# Fitting a nanobody to shikimate kinase

A phenylalanine on one helix of Vampirovibrio shikimate kinase offers a greasy ring at a site otherwise rich in charged side chains. This enzyme is our target, and the binder is a nanobody.

Target sequence: MNPSAPDPKTLKPSRIYLTGFMGAGKSTIGKILAQRMGYRFYDTDHLVVKGFHKPMSAIFAENGEAAFRKAELMVLKELAQRHQVIISTGGGTLVRDETFQIARQSGQLIYLRAPVSDLYERVIFSPKDRPQVDVPEEEATFRAYFEQRRHYYEQADLTVDTVHRKPDDVVQEILRKLSLEALDHA

Starting nanobody: QVKLQESGGGLVQPGGSLRLSCASSVPNFERLTMGWYRQAPGKQRELVAGISSGGSANYADSVKGRFTISRDDAKNTVFLQMNSLTTEDTAVYYCNALLITPYGPFRYWGQGTQVTVSS

A model of the two together, with the target as the first chain:
């Protein structure tokens, strides 16, 4: 669809994708944003997990990474045809040309950004876990995965920093950047 | 089924030695950080030793100099050599694997093997 200008009833983007590395708060932010906009919320990882009826770690170990990626692509293709949706994606979802182009061509892409050291701490030291083996190789591996993917995240239509901020403040900045500030009760 | 399977536990006298093994069916063993944890009755589970994918080892202060963690990537196995055992080492020992991926850290646990140090 190629209108010269949107009418007032279509100023909202129909699909918003949240991208960023693990620990960036995509699902938390996405749920609040969906509530504020009156949109449906979807999490691609959750939908893949639901389809396999087992946790993501088991899918990777038992079915393999290729099976996860195939299901992930199918979920993304289906969601790309939905309207009035907020889609939270995994840190590895929109980092291949095919998946990136699907999201870029079908909706507004928002990068939720945080320093990689903050992401590592958040992800590795979960509230319920005992201290893990803390060796430089594992943090270096985490940083390498982030750096390999950073250029996809940085091609998002919008970037919003999340570190040291309340989720509601992050959502308010997203709404402001989308020119949707009047939707506080939607 | 994804499994970490511990073996080598048992009853041993103080001052004795045991060698624990953990066989992994988790894919990409060479990328895993492997660890041994233990839980004594009435206590929280605690880290005993860990070994990174690159082979760097780390130990709890209570076992340094007595325990050695090692890995054999060709056999998808991690080991814990336990020397100079005391009654304080009595616990269920659990194998743990951590895989760092762009989708998150994936953690896997074994079922545990009992180590009892008793006269």
């Amino acid at each position: 669809m190629n209108p010269s200008a949107p009418d007032p009833k279509t100023l909202k983007p129909s699909r918003i994708y949240l991208t960023g590395f693990m620990g960036a708060g995509k699902s938390t932010i996405g749920k609040i944003l969906a509530q504020r906009m009156g949109y449906r919320f979807y999490d691609t990882d959750h939908l893949v997990v639901k389809g396999f009826h087992k946790p993501m770690s088991a899918i990777f170990a038992e079915n393999g990474e290729a099976a996860f990626r195939k299901a992930e692509l199918m979920v993304l293709k289906e969601l790309a045809q939905r309207h009035q949706v907020i889609i939270s994606t995994g840190g590895g979802t929109l980092v291949r040309d095919e998946t990136f182009q699907i999201a870029r061509q079908s909706g507004q892409l928002i990068y939720l950004r945080a320093p990689v050291s903050d992401l590592y701490e958040r992800v590795i030291f979960s509230p319920k876990d005992r201290p893990q083996v803390d060796v430089p190789e594992e943090e270096a591996t985490f940083r390498a995965y982030f750096e390999q993917r950073r250029h996809y995240y940085e091609q998002a239509d919008l970037t919003v920093d999340t570190v040291h901020r309340k989720p509601d403040d992050v959502v308010q900045e997203i709404l402001r950047k989308l020119s949707l500030e009047a939707l506080d009760h939607a | 089924q994804v499994k970490l399977q511990e073996s080598g536990g048992g009853l041993v006298q103080p001052g004795g030695s045991l060698r624990l093994s953990c066989a992994s069916s988790v894919p990409n063993f060479e990328r895993l950080t492997m660890g041994w944890y233990r839980q004594a009755p009435g206590k929280q589970r605690e880290l005993v030793a860990g070994i990174s994918s690159g082979g760097s080892a780390n130990y709890a202060d209570s076992v340094k100099g007595r325990f050695t963690i090692s890995r054999d990537d060709a056999k998808n196995t991690v080991f814990l050599q336990m020397n100079s055992l005391t009654t304080e080492d009595t616990a269920v020992y659990y194998c743990n694997a951590l895989l760092i991926t762009p989708y998150g850290p994936f953690r896997y646990w074994g079922q545990g093997t009992q180590v009892t140090v008793s006269s």

That ring is the target's Phe60, touched by the nanobody's CDR3 loop. Residues are numbered sequentially along each chain, without an antibody scheme. Every structure and change in binding here is a prediction, not a measurement. Each candidate mutates the best nanobody so far, the parent sequence, and is compared with it.

## 1. P102I + G104V

In CDR3, Pro102 rests against the target's Tyr145 and Arg149, while Gly104 grazes its Met22. Predicted binding is weaker.

Ile102 adds a backbone hydrogen bond to the target's Gly92, but the binder's Tyr108 loses contact with target Ala61. Replacing a proline and a glycine may disturb the loop's shape.

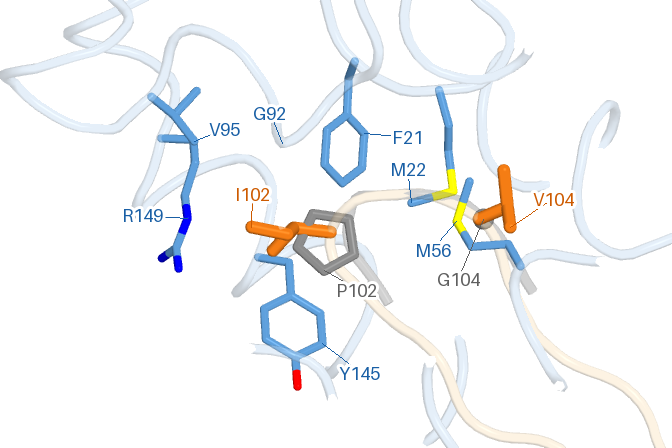
P102I + G104V near target Met22, Gly92, Tyr145 and Arg149, with old side chains gray, new ones orange and target residues blue. Dashes in these pictures mark polar contacts in a single prediction; some don't hold up in repeat predictions, and the text doesn't count them.

## 2. P27Y + G50N

Pro27 in CDR1 touches the target's Ala61, and Gly50 in CDR2 has no steady partner. The modelled interface improves, and both mutations are kept.

Tyr27 lies along target residues Ala61 to Gly64 and hydrogen-bonds to Ala61, backbone to backbone, plausibly using the amide hydrogen that proline lacks. Asn50 makes only glancing contacts. The pose also shifts, pairing binder Arg31 with target Glu65, so the credit is hard to assign.

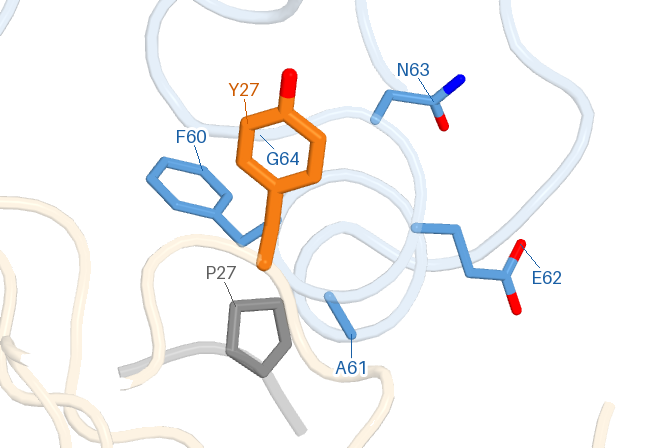
P27Y beside target residues Phe60 to Gly64.

## 3. N50K + G104M

Asn50 skims the target's Val135 and Glu137, and Gly104 its Met22. This candidate ranks worse.

Met104 reaches target Met56 as binder Tyr103 loses it. Likewise, Lys50 forms a salt bridge with target Glu138 as binder Arg107 loses its own. The newcomers may simply displace existing partners.

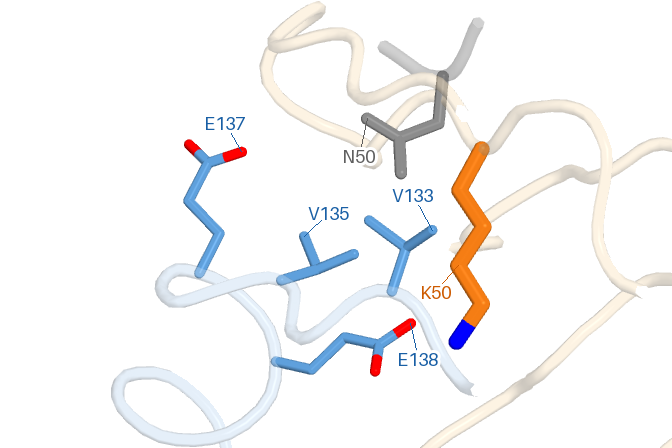
N50K near target Val133, Val135, Glu137 and Glu138.

## 4. L99I + Y108R

In CDR3, Leu99 meets the target's Phe60, while Tyr108 covers its Ser57 and Ala61 and hydrogen-bonds to the Ser57 backbone. The pair is computed to be strongly unfavorable.

No reliable pose emerges. A flexible, charged arginine may be a poor substitute for a flat ring, though isoleucine's different branching could also matter.

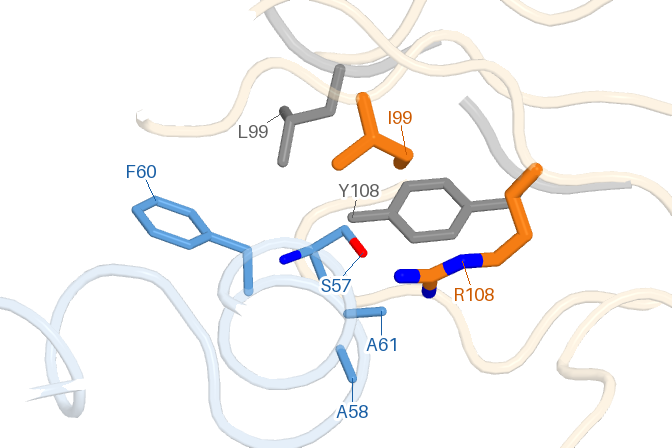
L99I + Y108R, laid onto the parent's pose, near target Ser57, Phe60 and Ala61.

## 5. F106Y + Y108M

Phe106 nestles against the target's Met56, Ser57 and Phe60, with Tyr108 on the same helix. Predicted binding is far weaker.

The placement of the nanobody becomes uncertain. An added hydroxyl may not suit the greasy patch at position 106, and methionine offers neither Tyr108's ring nor its hydroxyl.

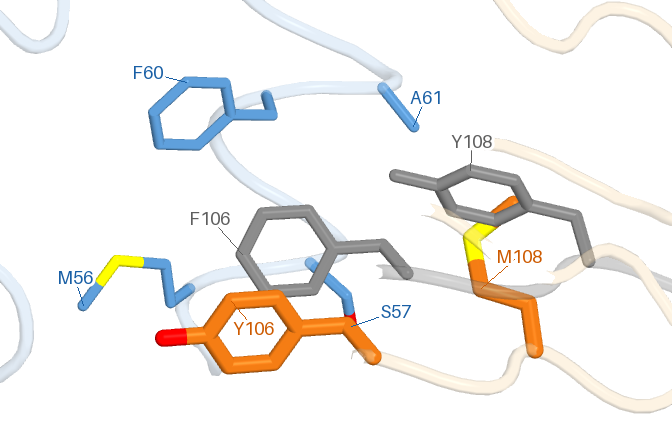
F106Y + Y108M by target Met56, Ser57, Phe60 and Ala61.

## 6. N58E + R107D

Asn58 in CDR2 hydrogen-bonds to the target's Glu137. Arg107 in CDR3 pairs with its Glu138, although the like-charged target Arg130 is close. The candidate ranks far worse.

There is no trustworthy pose to inspect, but both mutations put acids where the parent meets glutamates, so repulsion is a likely cause.

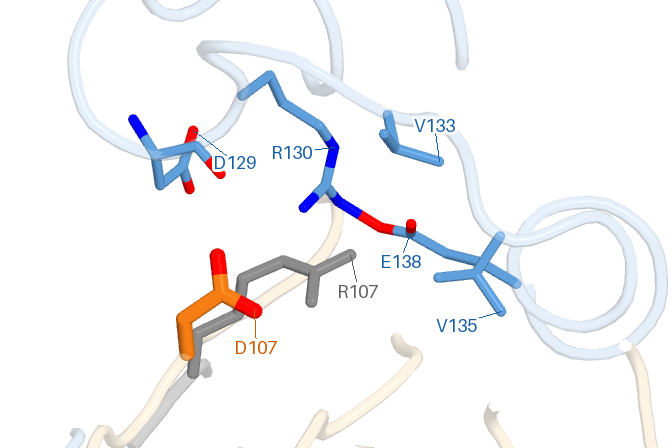
R107D, laid onto the parent's pose, near target Asp129, Arg130 and Glu138.

## 7. P102R + F106R

Pro102 contacts the target's Gly92, Tyr145 and Arg149, and Phe106 its Met56, Ser57 and Phe60. These mutations are predicted to weaken binding greatly.

The complex cannot be modelled with confidence. Presumably one arginine is repelled by target Arg149, the other fits a hydrophobic patch poorly, or both.

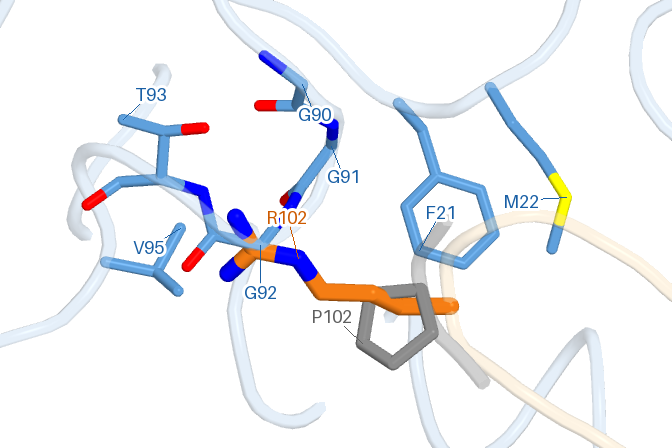
P102R, laid onto the parent's pose, near target Phe21, Met22 and Gly90 to Thr93.

## 8. F106L + Y108F

Phe106 and Tyr108 together cover the target's helix from Met56 to Ala61. The modelled interface deteriorates sharply.

Even these conservative swaps leave the pose in doubt. Greasiness alone seems insufficient: the ring at 106, the hydroxyl at 108 or both may be needed.

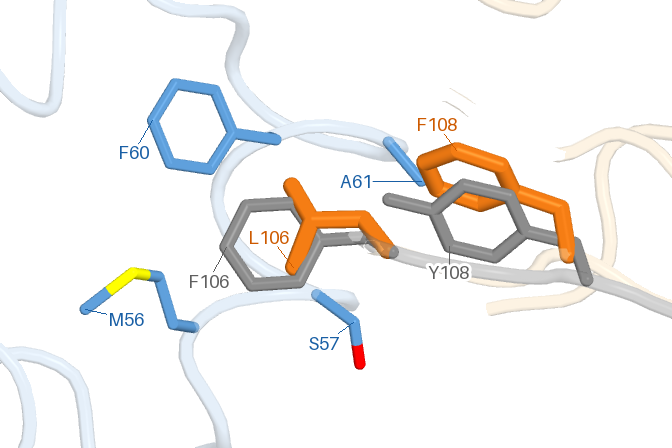
F106L + Y108F against target Met56, Ser57, Phe60 and Ala61.

## 9. V26L + S56R

Val26 in CDR1 touches the target's Ala61, and Ser56 in CDR2 brushes its Glu137. Predicted binding is much weaker.

Leu26 keeps Ala61, and Arg56 gains a salt bridge to Glu137. The binder's framework Lys3 loses its hold on target Ala61 and Glu62, but this exchange hardly explains so large a drop.

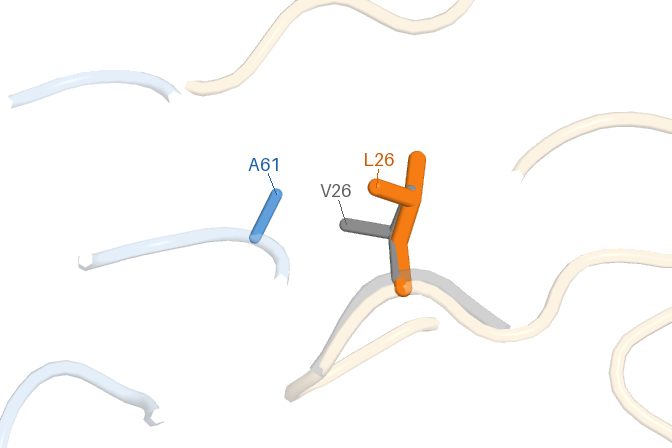
V26L next to target Ala61.

## 10. P102D + P105L

Pro102 sits by the target's Gly92, Tyr145 and Arg149, and Pro105 by its Met22 and Val123. The pair is predicted to strengthen binding and joins the parent sequence.

Asp102 forms salt bridges with target Arg69 and Arg149, which probably outweigh repulsion from the target's nearby Glu65. Leu105 leans on target Val123 and Glu138 and may contribute too.

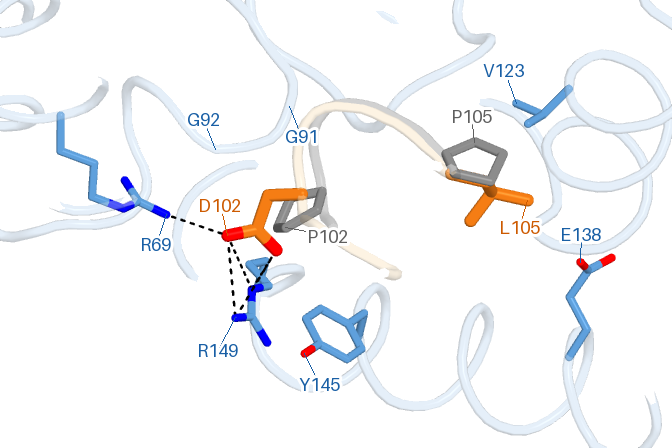
P102D + P105L among target Arg69, Val123, Glu138 and Arg149.

## 11. V26I + N58T

Val26 contacts the target's Ala61, and Asn58 now rests on its Pro136. The candidate ranks better and becomes the parent sequence.

Ile26 and Thr58 keep the same partners, while binder framework Arg45 gains contact with target Pro131. A snugger fit is possible, but the contacts offer no clear explanation.

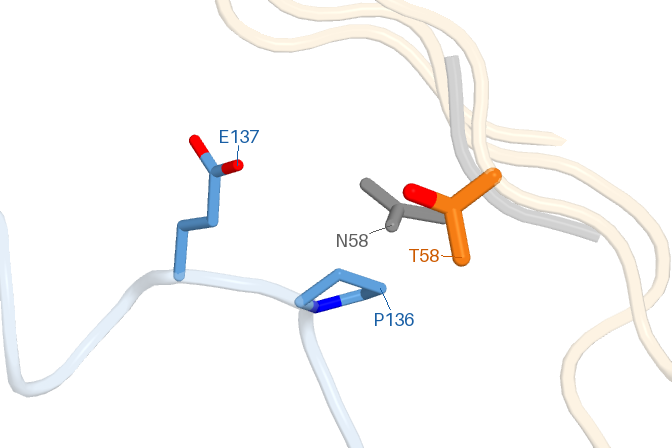
N58T beside target Pro136 and Glu137.

## 12. Y103N + G104A

Tyr103 fills a pocket lined by the target's Met56, Phe60, Phe68 and Gly90, hydrogen-bonding to its Arg69, Glu72 and Gly92 backbone. Gly104 grazes target Met22. Predicted binding is essentially unchanged, so the parent sequence stays.

Asn103 hydrogen-bonds to target Asp45 and Arg69 and still touches Met56 and Phe68, while Ala104 adds little contact. New polar bonds may compensate for the missing ring.

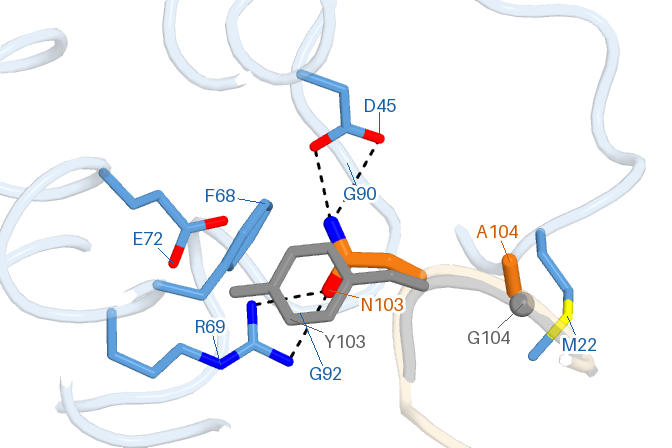
Y103N + G104A near target Met22, Asp45, Phe68, Arg69 and Glu72.

## 13. Y27L + R107L

Tyr27 bonds to the backbone of the target's Ala61 and covers its Asn63 and Gly64. Arg107 pairs with target Glu138. The modelled interface deteriorates greatly.

Leu27 preserves the backbone bond. Leu107 touches target Arg130 but cannot form a salt bridge, and binder Arg45 loses target Pro131 and Val133. The missing charge is a plausible culprit.

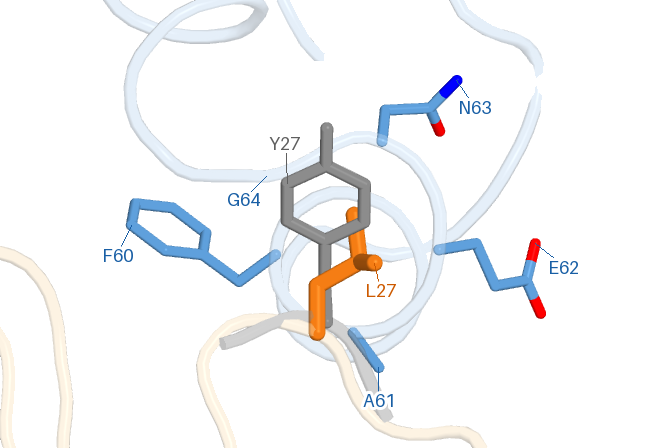
Y27L along target residues Phe60 to Gly64.

## 14. N28Y + R107L

Asn28 in CDR1 hardly reaches the target's Gly64 and Glu65, while Arg107 holds its Glu138. This combination is computed to be highly unfavorable.

Tyr28 settles on Gly64, Leu107 meets target Arg130, and binder Leu105 gains hydrophobic contacts. The extra packing apparently cannot make up for the lost salt bridge.

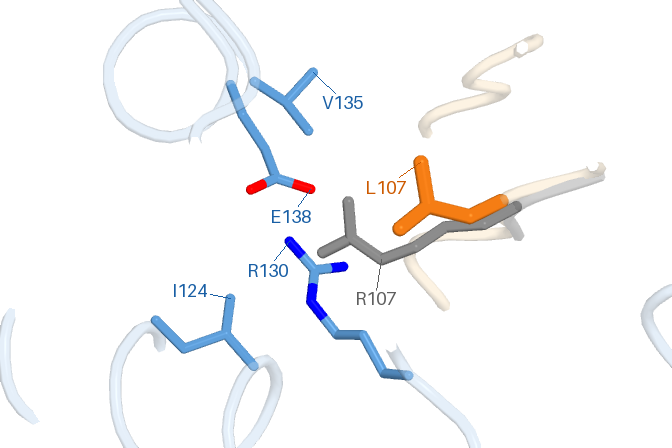
R107L among target Ile124, Arg130, Val135 and Glu138.

## 15. I100W + F106N

Ile100 in CDR3 lies against the target's Glu138, Thr141 and Tyr145, and Phe106 against its Met56, Ser57 and Phe60. The candidate ranks much worse.

Trp100 keeps its partners and adds target Phe142, but Asn106 retains only Ser57. Uncovering the greasy patch probably hurts, although tryptophan's bulk may also unsettle the fit, as several contacts elsewhere vanish.

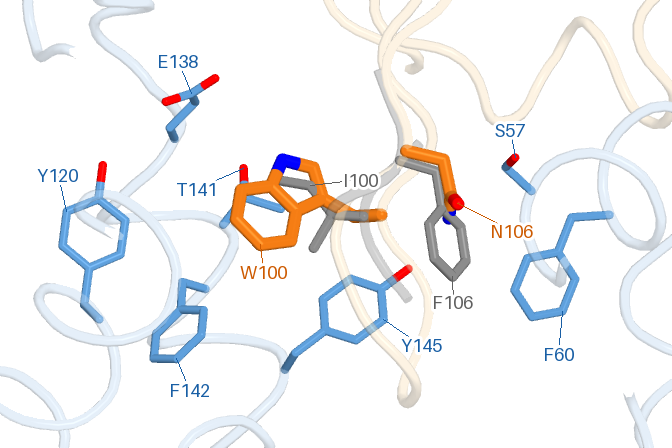
I100W + F106N near target Ser57, Phe60, Glu138, Phe142 and Tyr145.

## 16. R31P + R107L

Arg31 in CDR1 forms a salt bridge with the target's Glu65, as Arg107 does with its Glu138. Predicted binding is far weaker.

No dependable pose is found. Losing two charge pairs is a likely reason, and proline may also distort CDR1.

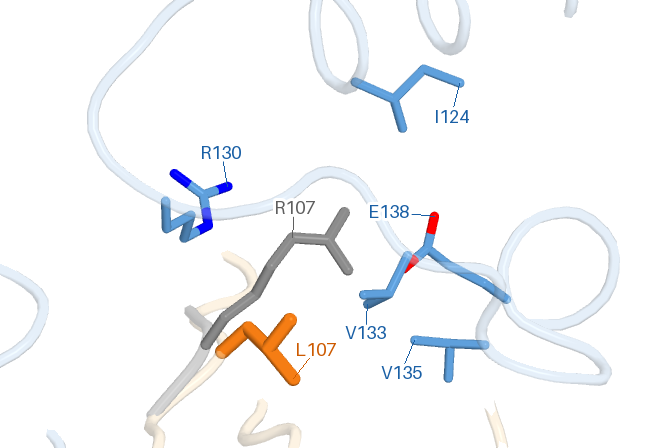
R107L, laid onto the parent's pose, near target Arg130, Val135 and Glu138.

## What this target wants

The best design is candidate 11, carrying V26I + P27Y + G50N + N58T + P102D + P105L. It ranks far better than the start, with a confidently predicted interface.

Final nanobody: QVKLQESGGGLVQPGGSLRLSCASSIYNFERLTMGWYRQAPGKQRELVANISSGGSATYADSVKGRFTISRDDAKNTVFLQMNSLTTEDTAVYYCNALLITDYGLFRYWGQGTQVTVSS

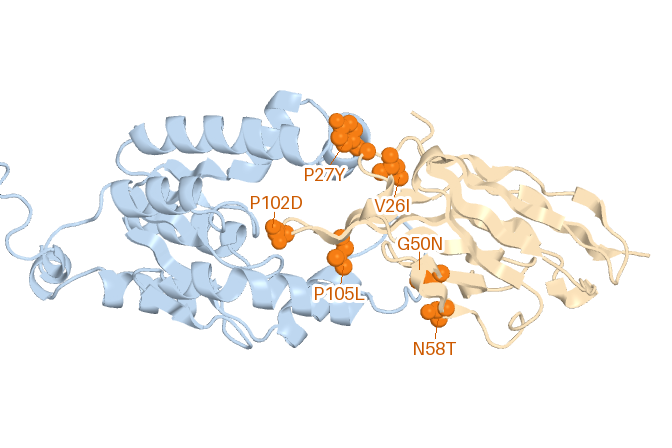
The final complex, with the target pale blue, the nanobody pale orange and side chains that differ from the start as orange spheres.

Because mutations came in pairs, each position's role is inferred. The predictions favor binder Phe106 and Tyr108 on the target helix bearing Phe60, since every candidate replacing either fares far worse. They also favor matched charges: an acid at binder position 102 between target Arg69 and Arg149, and arginines at 107 and 31 facing target Glu138 and Glu65.

Around this core, the favored binder residues are Ile26 and Tyr27 near target Ala61, Thr58 on target Pro136, and Leu105 on target Val123. Binder position 103 appears to accept either tyrosine or asparagine, both able to hydrogen-bond in the pocket.

The predictions argue against bulk at binder position 104, a positive charge at 102, acids facing target Glu137 and Glu138, and trading away the charge at 107 or the rings at 106 and 108 for contacts elsewhere.